A tryptophan in a proline-rich loop is the landmark of this site on the target, a DUF4123 domain-containing protein from Rhodospirillales. A strand runs into that loop, and a short helix lies nearby.

Target sequence: MAGTALPPEEFSGLIGQPVLALAVHPAVFPRLRVMSAGRQRVVSDGLRGRGPALGWHEGWLHGWAGTAEARVFLAYEPSAEQLALMLWEDGRPSLFIPPRWAPWPEALRLPLRGFNPELEAQLRWGA

Starting minibinder: MIEFYKIEIDSKKKIIKFTAVDEGRVAYVEIIPLSMSDEEKREVFKKFRANAEKYAEERAKLQ

Computed backbone of the complex, before any changes:
Amino acid sequence: MAGTALPPEEFSGLIGQPVLALAVHPAVFPRLRVMSAGRQRVVSDGLRGRGPALGWHEGWLHGWAGTAEARVFLAYEPSAEQLALMLWEDGRPSLFIPPRWAPWPEALRLPLRGFNPELEAQLRWGA
Amino acid sequence: MIEFYKIEIDSKKKIIKFTAVDEGRVAYVEIIPLSMSDEEKREVFKKFRANAEKYAEERAKLQ
């Protein structure tokens, strides 16, 4: 029922933009660089690929993009300043933040269906 | 305090690497074979997380 609150004003303009626009946002980019260390080029290449426009769901901005070599899911929760990131290289999973066996935010269940529908049954979901 | 945890899977080396990051730096690492059963992987992750949190707690006390 709840969870339709509008994003903070500084992020509302990102809805409808490519996921790259979230990735380069000053609130996101520095942390994304640390989180993607060791794979920054691959993540960057994937984020410049094709994907849906950024959406807002249950307090999270979310999107994904990819090429044949790299598919990247990125989500950001402004209220908690939390990021979530997945990377698939050549069709194989290679990076999970949070870890694959850690609870993923329930709010990302629906966004992740568009990225990889098999993940809903494979991940653990938290509050 | 641990800033975040990550998992990296390297199909060529056939390993999974668990990393806990604190203040932008690697604080705690566990590496296991990709060939482990899913049950074993989950148990290692659980212990890894607990150990990393203990490390962060003990480090905080020394300050």

The starting binder pairs its first strand with the target's strand, backbone to backbone, at target residues Ser94 and Phe96. Binder residues Ile7, Phe18, Lys41, Arg42 and Phe45 gather around the tryptophan, Trp101. All structures here are predictions, and every effect on binding is a computed judgment of the modelled interface, not a measurement. Each mutant is made from the running best, initially the starting design, and compared with it. Swaps are always in the binder.

Phenylalanine in place of Arg42, in the binder's first helix, is predicted to weaken binding sharply. The arginine lies against the target's Trp101, whereas the mutant has no reliable placement on the target. A flexible, positive side chain may suit the tryptophan's ring better than a rigid aromatic one.

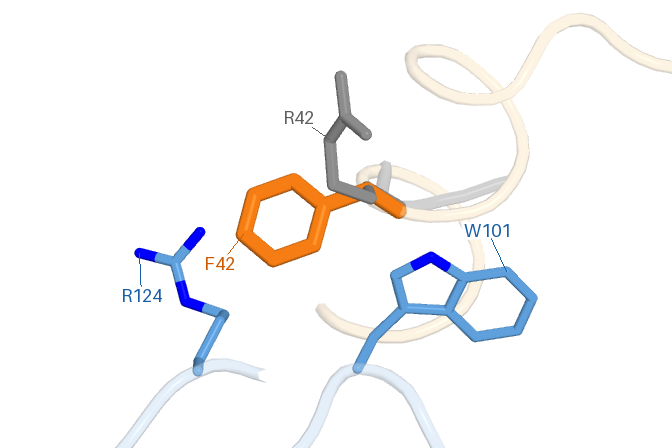
Phenylalanine in place of Arg42 near target Trp101 and Arg124, overlaid on the earlier pose, with the old side chain gray, the new one orange and target residues blue. In every panel, a dashed line is a polar contact in that particular model; the description keeps to bonds found in a majority of the models.

Valine in place of Phe45, a turn along the same helix, scores far below the running best. The phenylalanine covers the target's Pro99, Trp101 and Ala102, and with valine the binding mode becomes uncertain. Valine is probably too short to span this stretch of loop.

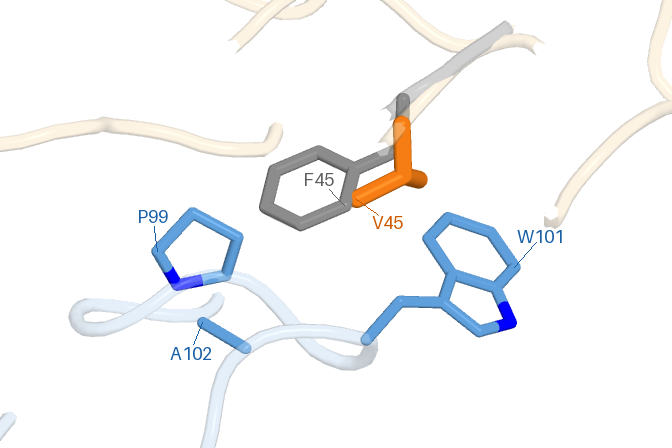
Valine in place of Phe45, overlaid on the earlier pose beside target Pro99, Trp101 and Ala102.

Lysine in place of Ile7 on the first strand, with phenylalanine in place of Ile16 on the second, is predicted to diminish binding greatly. Ile7 makes the backbone pairing with target Phe96 and rests against Pro99, Arg100 and Trp101, while Ile16 only grazes Trp101. No dependable pose emerges. Charge in a largely nonpolar spot could be responsible, as could the added bulk at 16.

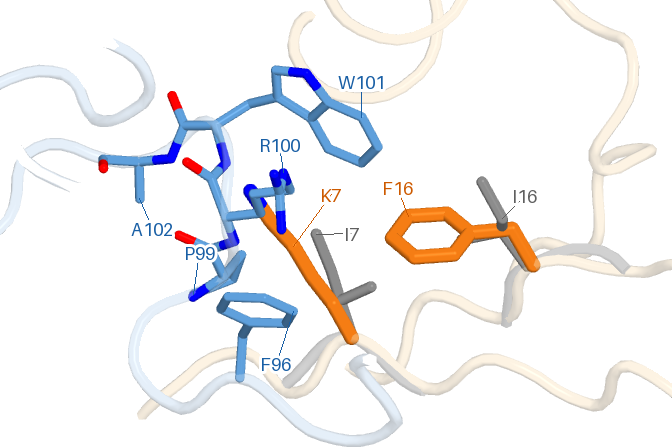
Lysine in place of Ile7 and phenylalanine in place of Ile16, overlaid on the earlier pose near target Phe96, Pro99 and Trp101.

A mutant with valine in place of Gly24, in a loop, and tyrosine in place of Arg42 also scores far lower. Gly24 just brushes the target's Val34, and the mutant's position is unresolved. The result echoes the earlier aromatic swap at 42, although losing a loop glycine may carry its own cost.

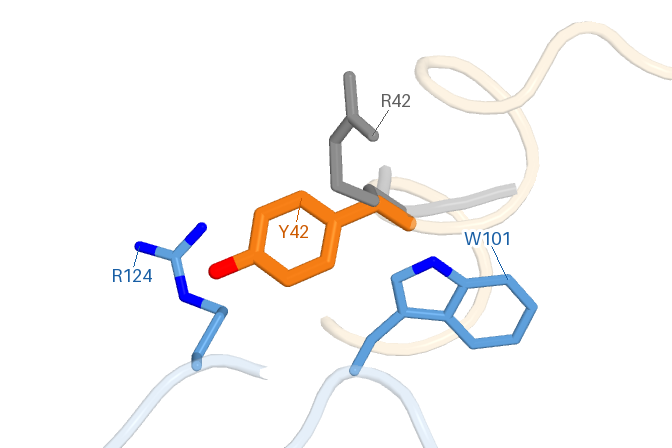
Tyrosine in place of Arg42, overlaid on the earlier pose near target Trp101 and Arg124.

Serine in place of Ile9, on the first strand, is predicted to weaken binding substantially. Serine keeps the backbone hydrogen bond to the target's Ser94 but loses the isoleucine's packing against Pro93. Strand pairing alone appears insufficient without a nonpolar side chain to support it.

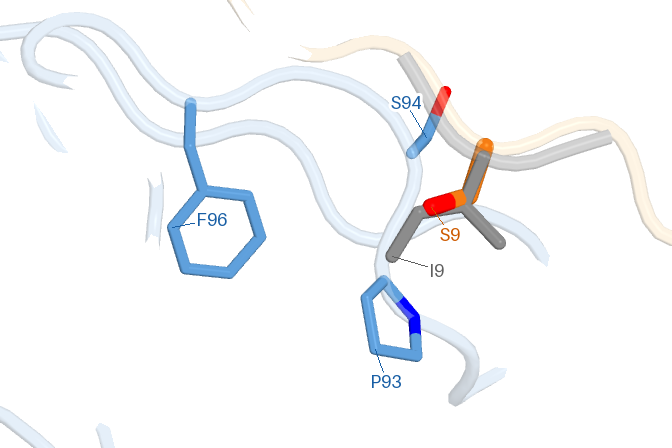
Serine in place of Ile9, with target Pro93, Ser94 and Phe96.

Aspartate in place of Ile7, together with phenylalanine in place of Ile16, scores far below the running best. The model cannot settle on a pose that would replace Ile7's contacts with the target loop. Either charge at 7 now accompanies a large drop, but both mutants share Phe16, so the cause remains open.

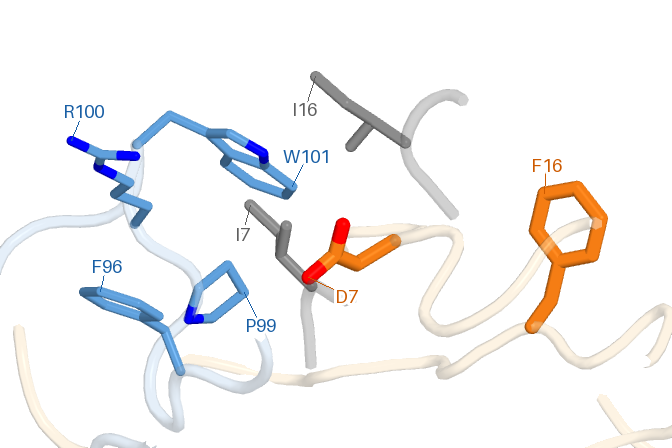
Aspartate in place of Ile7 and phenylalanine in place of Ile16, with target Phe96, Pro99, Arg100 and Trp101.

With valine in place of Tyr5, on the first strand, binding is predicted to diminish steeply. The tyrosine rests on the target's Pro99, and the mutant docks without confidence. Aromatic rings stack well on proline, and valine probably lacks the necessary breadth.

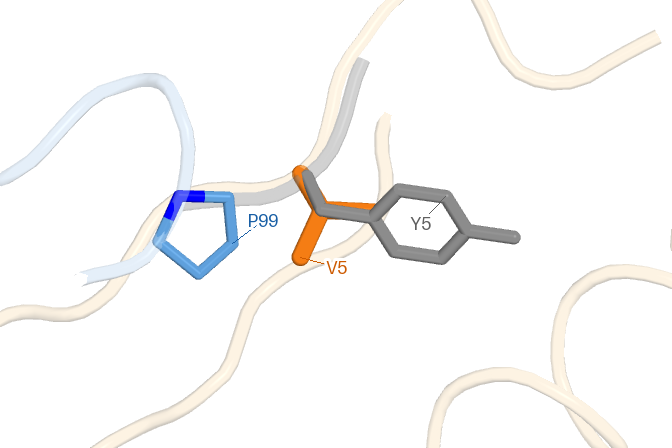
Valine in place of Tyr5, with target Pro99.

Glutamine in place of Phe4 on the first strand, plus threonine in place of Val21 on the second, scores below the running best. Phe4 sits on the target's Val34, Met35 and Ile97, and Val21 lightly touches Val34. The binder shifts to another pose, where neither new residue holds a consistent contact. Both swaps put polar groups opposite a greasy patch, which may explain the move.

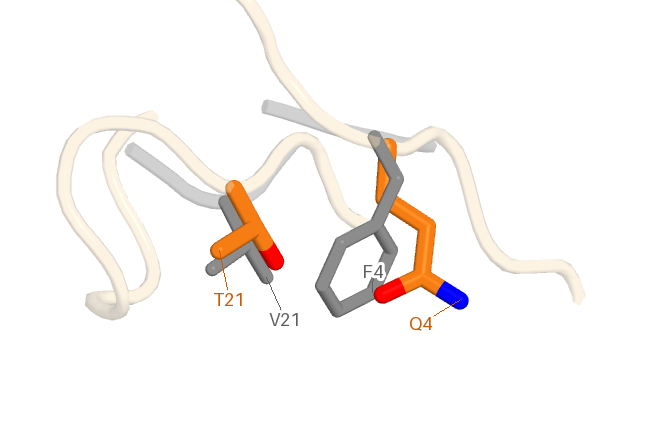
Glutamine in place of Phe4 and threonine in place of Val21, with the earlier binder overlaid on the new pose and no target residue near enough to draw.

Isoleucine in place of Lys6, on the first strand, is predicted to weaken binding severely. Lysine lays its carbon chain against the target's Leu95 and Ile97 and hydrogen-bonds to the backbone of Ala37. The mutant has no trustworthy pose. Isoleucine could supply nonpolar surface, but its side chain cannot donate that bond.

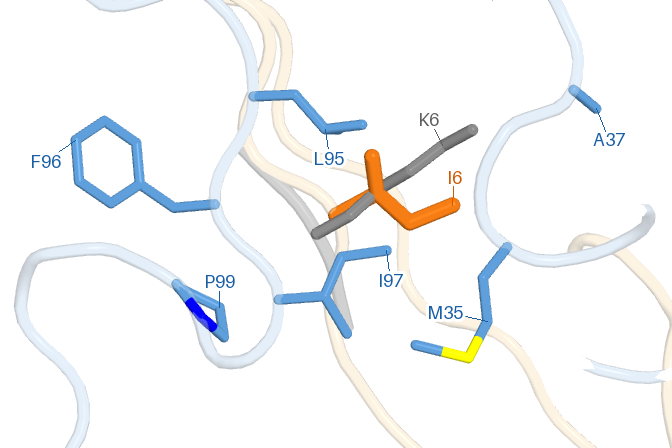
Isoleucine in place of Lys6, overlaid on the earlier pose near target Ala37, Leu95 and Ile97.

Alanine in place of Ile9 scores much lower than the running best. This time the pose is too uncertain to confirm even the pairing with target Ser94. Taken with serine, it suggests that covering the target's Pro93 takes size as well as nonpolar character.

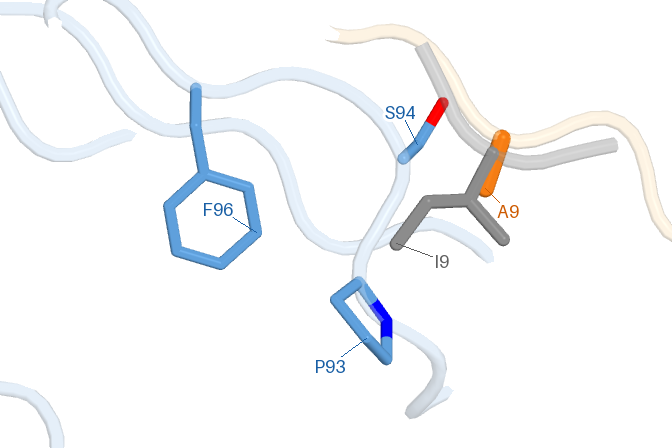
Alanine in place of Ile9, with target Pro93, Ser94 and Phe96.

Tyrosine in place of Lys6 is predicted to diminish binding heavily, and it leaves the binder without a convincing placement. Tyrosine can donate a hydrogen bond, but its stiff, uncharged ring may be unable to follow lysine's path to the target's Ala37.

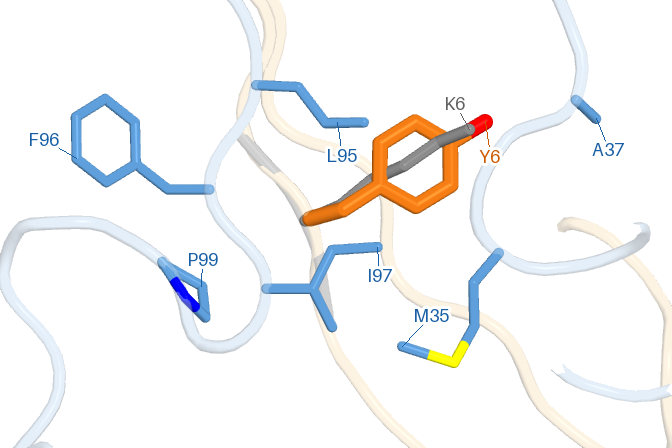
Tyrosine in place of Lys6, overlaid on the earlier pose near target Met35, Ala37, Leu95 and Ile97.

Glutamate in place of both Lys41 and Phe45, in the first helix, scores below the running best. Both positions keep touching the target's Trp101. Glu41 adds a salt bridge to target Arg100, while Glu45 stays against Pro99 and hydrogen-bonds to the backbone of Trp101 and Ala102. The binder's Asp38 also reaches Arg100 and Trp101, but its Ile7 and Phe18 come away from the tryptophan. The new polar bonds seemingly fail to repay the lost nonpolar packing.

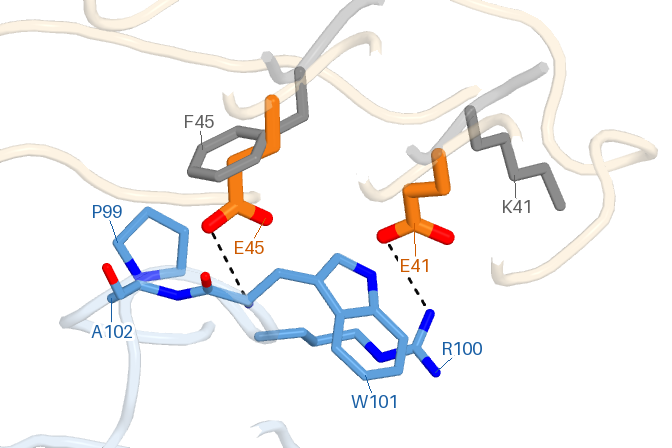
Glutamate in place of Lys41 and Phe45, with target Pro99, Arg100, Trp101 and Ala102.

Glutamate in place of Lys6, with valine in place of Ile7, is predicted to weaken binding greatly. No pose is well supported. Glutamate cannot donate lysine's bond to the target's Ala37, and valine offers the target loop less surface than isoleucine, so either swap could contribute.

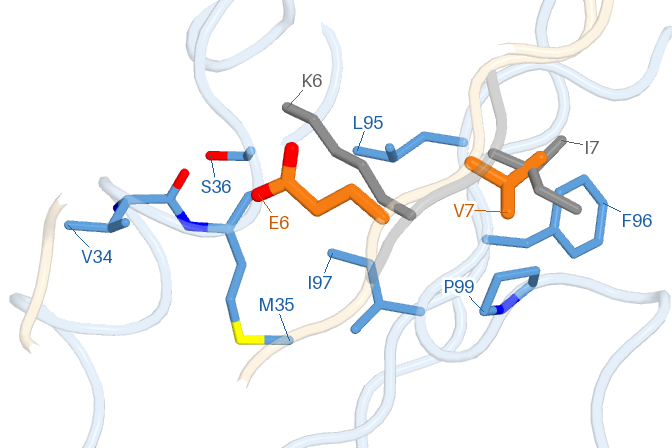
Glutamate in place of Lys6 and valine in place of Ile7, with target Met35, Leu95, Phe96, Ile97 and Pro99.

Arginine in place of Lys6, with leucine in place of Ile7, is predicted to strengthen binding. Arg6 retains the packing on target Leu95 and Ile97 and hydrogen-bonds to the backbone of Met35 as well as Ala37, despite the like charge of Arg39 nearby. Leu7 keeps the strand pairing and the contacts with target Pro99 and Trp101, and packs against Phe96 instead of Arg100. The binder's Glu8 stops packing against Arg39. Both the branched donor at 6 and the reshaped side chain at 7 may help, and neither is tested alone. This mutant becomes the running best.

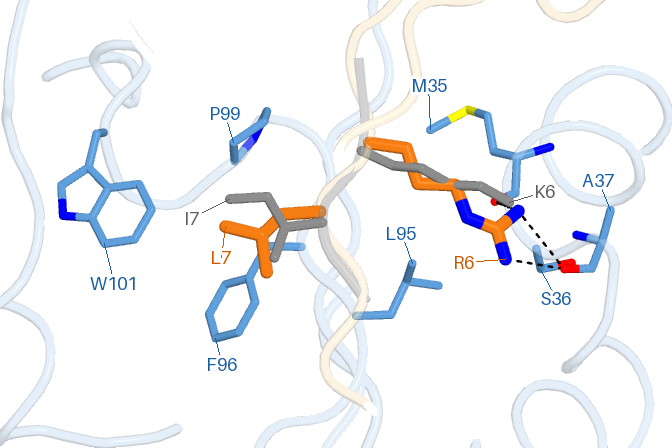
Arginine in place of Lys6 and leucine in place of Ile7, with target Met35, Ala37, Leu95, Phe96, Pro99 and Trp101.

Lysine in place of Leu7 scores far below the new running best. The binder adopts a different pose, and Lys7 has no lasting contact with the target. As a lone swap, it suggests that the space among target Phe96, Pro99 and Trp101 is a poor home for a charge.

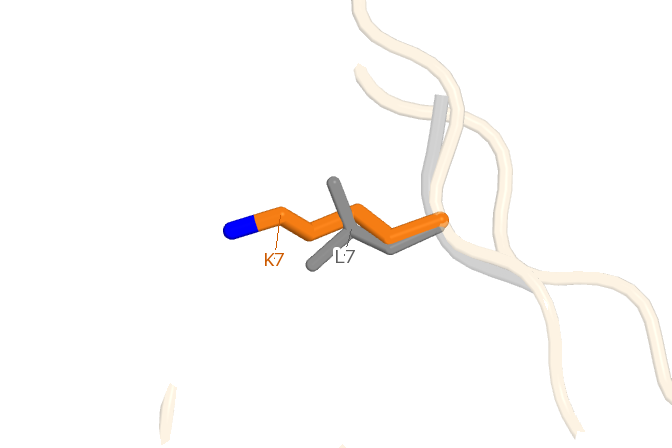
Lysine in place of Leu7, with the earlier binder overlaid on the new pose and no target residue near enough to draw.

Asparagine in place of Tyr5 is predicted to diminish binding sharply. The contact with target Pro99 gives way to an unresolved pose. Polar asparagine fares like nonpolar valine, which points to the value of the large ring that both lack.

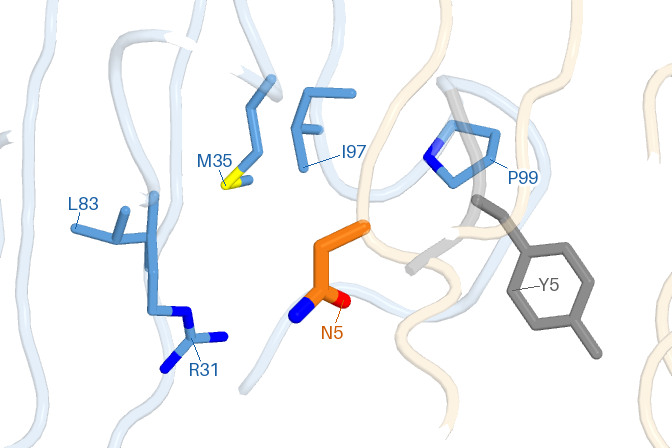
Asparagine in place of Tyr5, with target Arg31, Met35, Ile97 and Pro99.

With serine in place of Phe4, the design scores far lower. Serine only skims the target's Arg31 and Met35, where phenylalanine covers Val34, Met35 and Ile97. That patch appears to need a large hydrophobic partner.

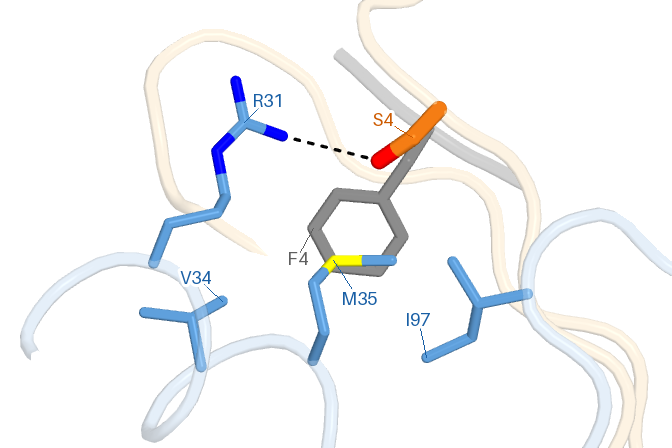
Serine in place of Phe4, with target Arg31, Val34, Met35 and Ile97.

Tyrosine in place of Ser11, in the loop after the first strand, is predicted to boost binding. Serine scarcely reaches the target's Arg92, whereas tyrosine lies against Arg92 and Pro93 and hydrogen-bonds to the Pro93 backbone. The larger residue probably helps by extending the interface along the target's strand. It joins Arg6 and Leu7 in the running best.

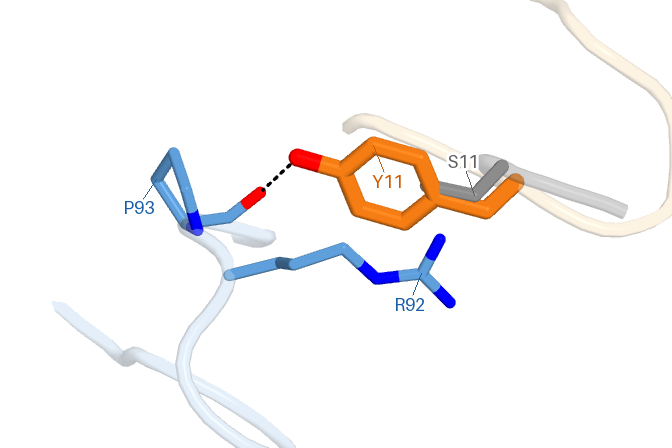
Tyrosine in place of Ser11, with target Arg92 and Pro93.

Tyrosine in place of Arg6, with leucine in place of Phe18 on the second strand, scores far below the running best. Tyr6 packs against target Met35, Leu95 and Ile97 but lacks arginine's hydrogen bonds. Leu18 loses the contact with Trp101 and only brushes Pro99. The binder's Val21 settles onto target Val34, while its Phe4 leaves Ile97. Either swap could be costly, though the result agrees with the earlier tyrosine at 6.

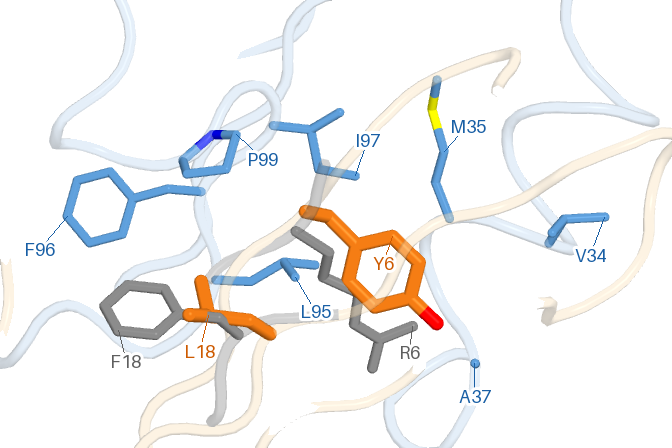
Tyrosine in place of Arg6 and leucine in place of Phe18, with target Met35, Ala37, Leu95, Ile97 and Pro99.

The best design overall carries Arg6, Leu7 and Tyr11. It scores far above the starting design, with a confidently predicted interface that also includes a salt bridge from binder Glu8 to target Arg39 and a hydrogen bond from binder Arg49 to the backbone of target Ala102.

Final sequence: MIEFYRLEIDYKKKIIKFTAVDEGRVAYVEIIPLSMSDEEKREVFKKFRANAEKYAEERAKLQ

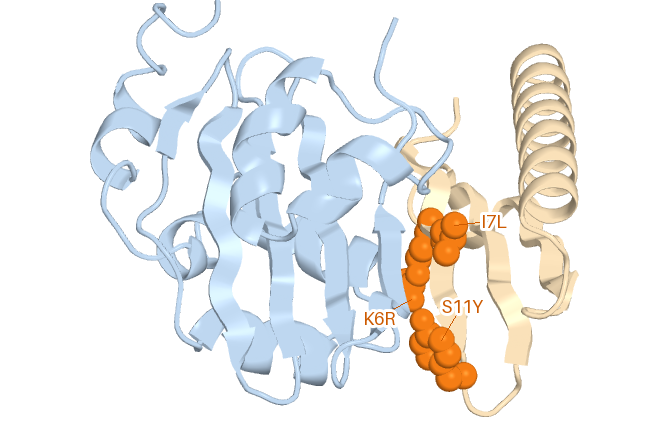
The final complex, with the target pale blue, the binder pale orange and side chains that differ from the start as orange spheres.

For this target, the predictions favor a binder strand that pairs with target Ser94 and Phe96 and carries substantial side chains. These are phenylalanine at 4 for the Val34, Met35 and Ile97 patch, tyrosine at 5 for Pro99, an uncharged residue such as leucine at 7, and isoleucine at 9 for Pro93. Position 6 does best with a long, positive hydrogen-bond donor that reaches the target backbone around Ala37, and tyrosine at 11 extends the contact to target Arg92 and Pro93. Around the target's Trp101, the predictions favor keeping Arg42 and Phe45, with less direct support for Phe18 and Lys41. They disfavor smaller or more polar residues at 4, 5 and 9, charge at 7, isoleucine or tyrosine at 6, an aromatic ring at 42, and trading the packing around the tryptophan for salt bridges.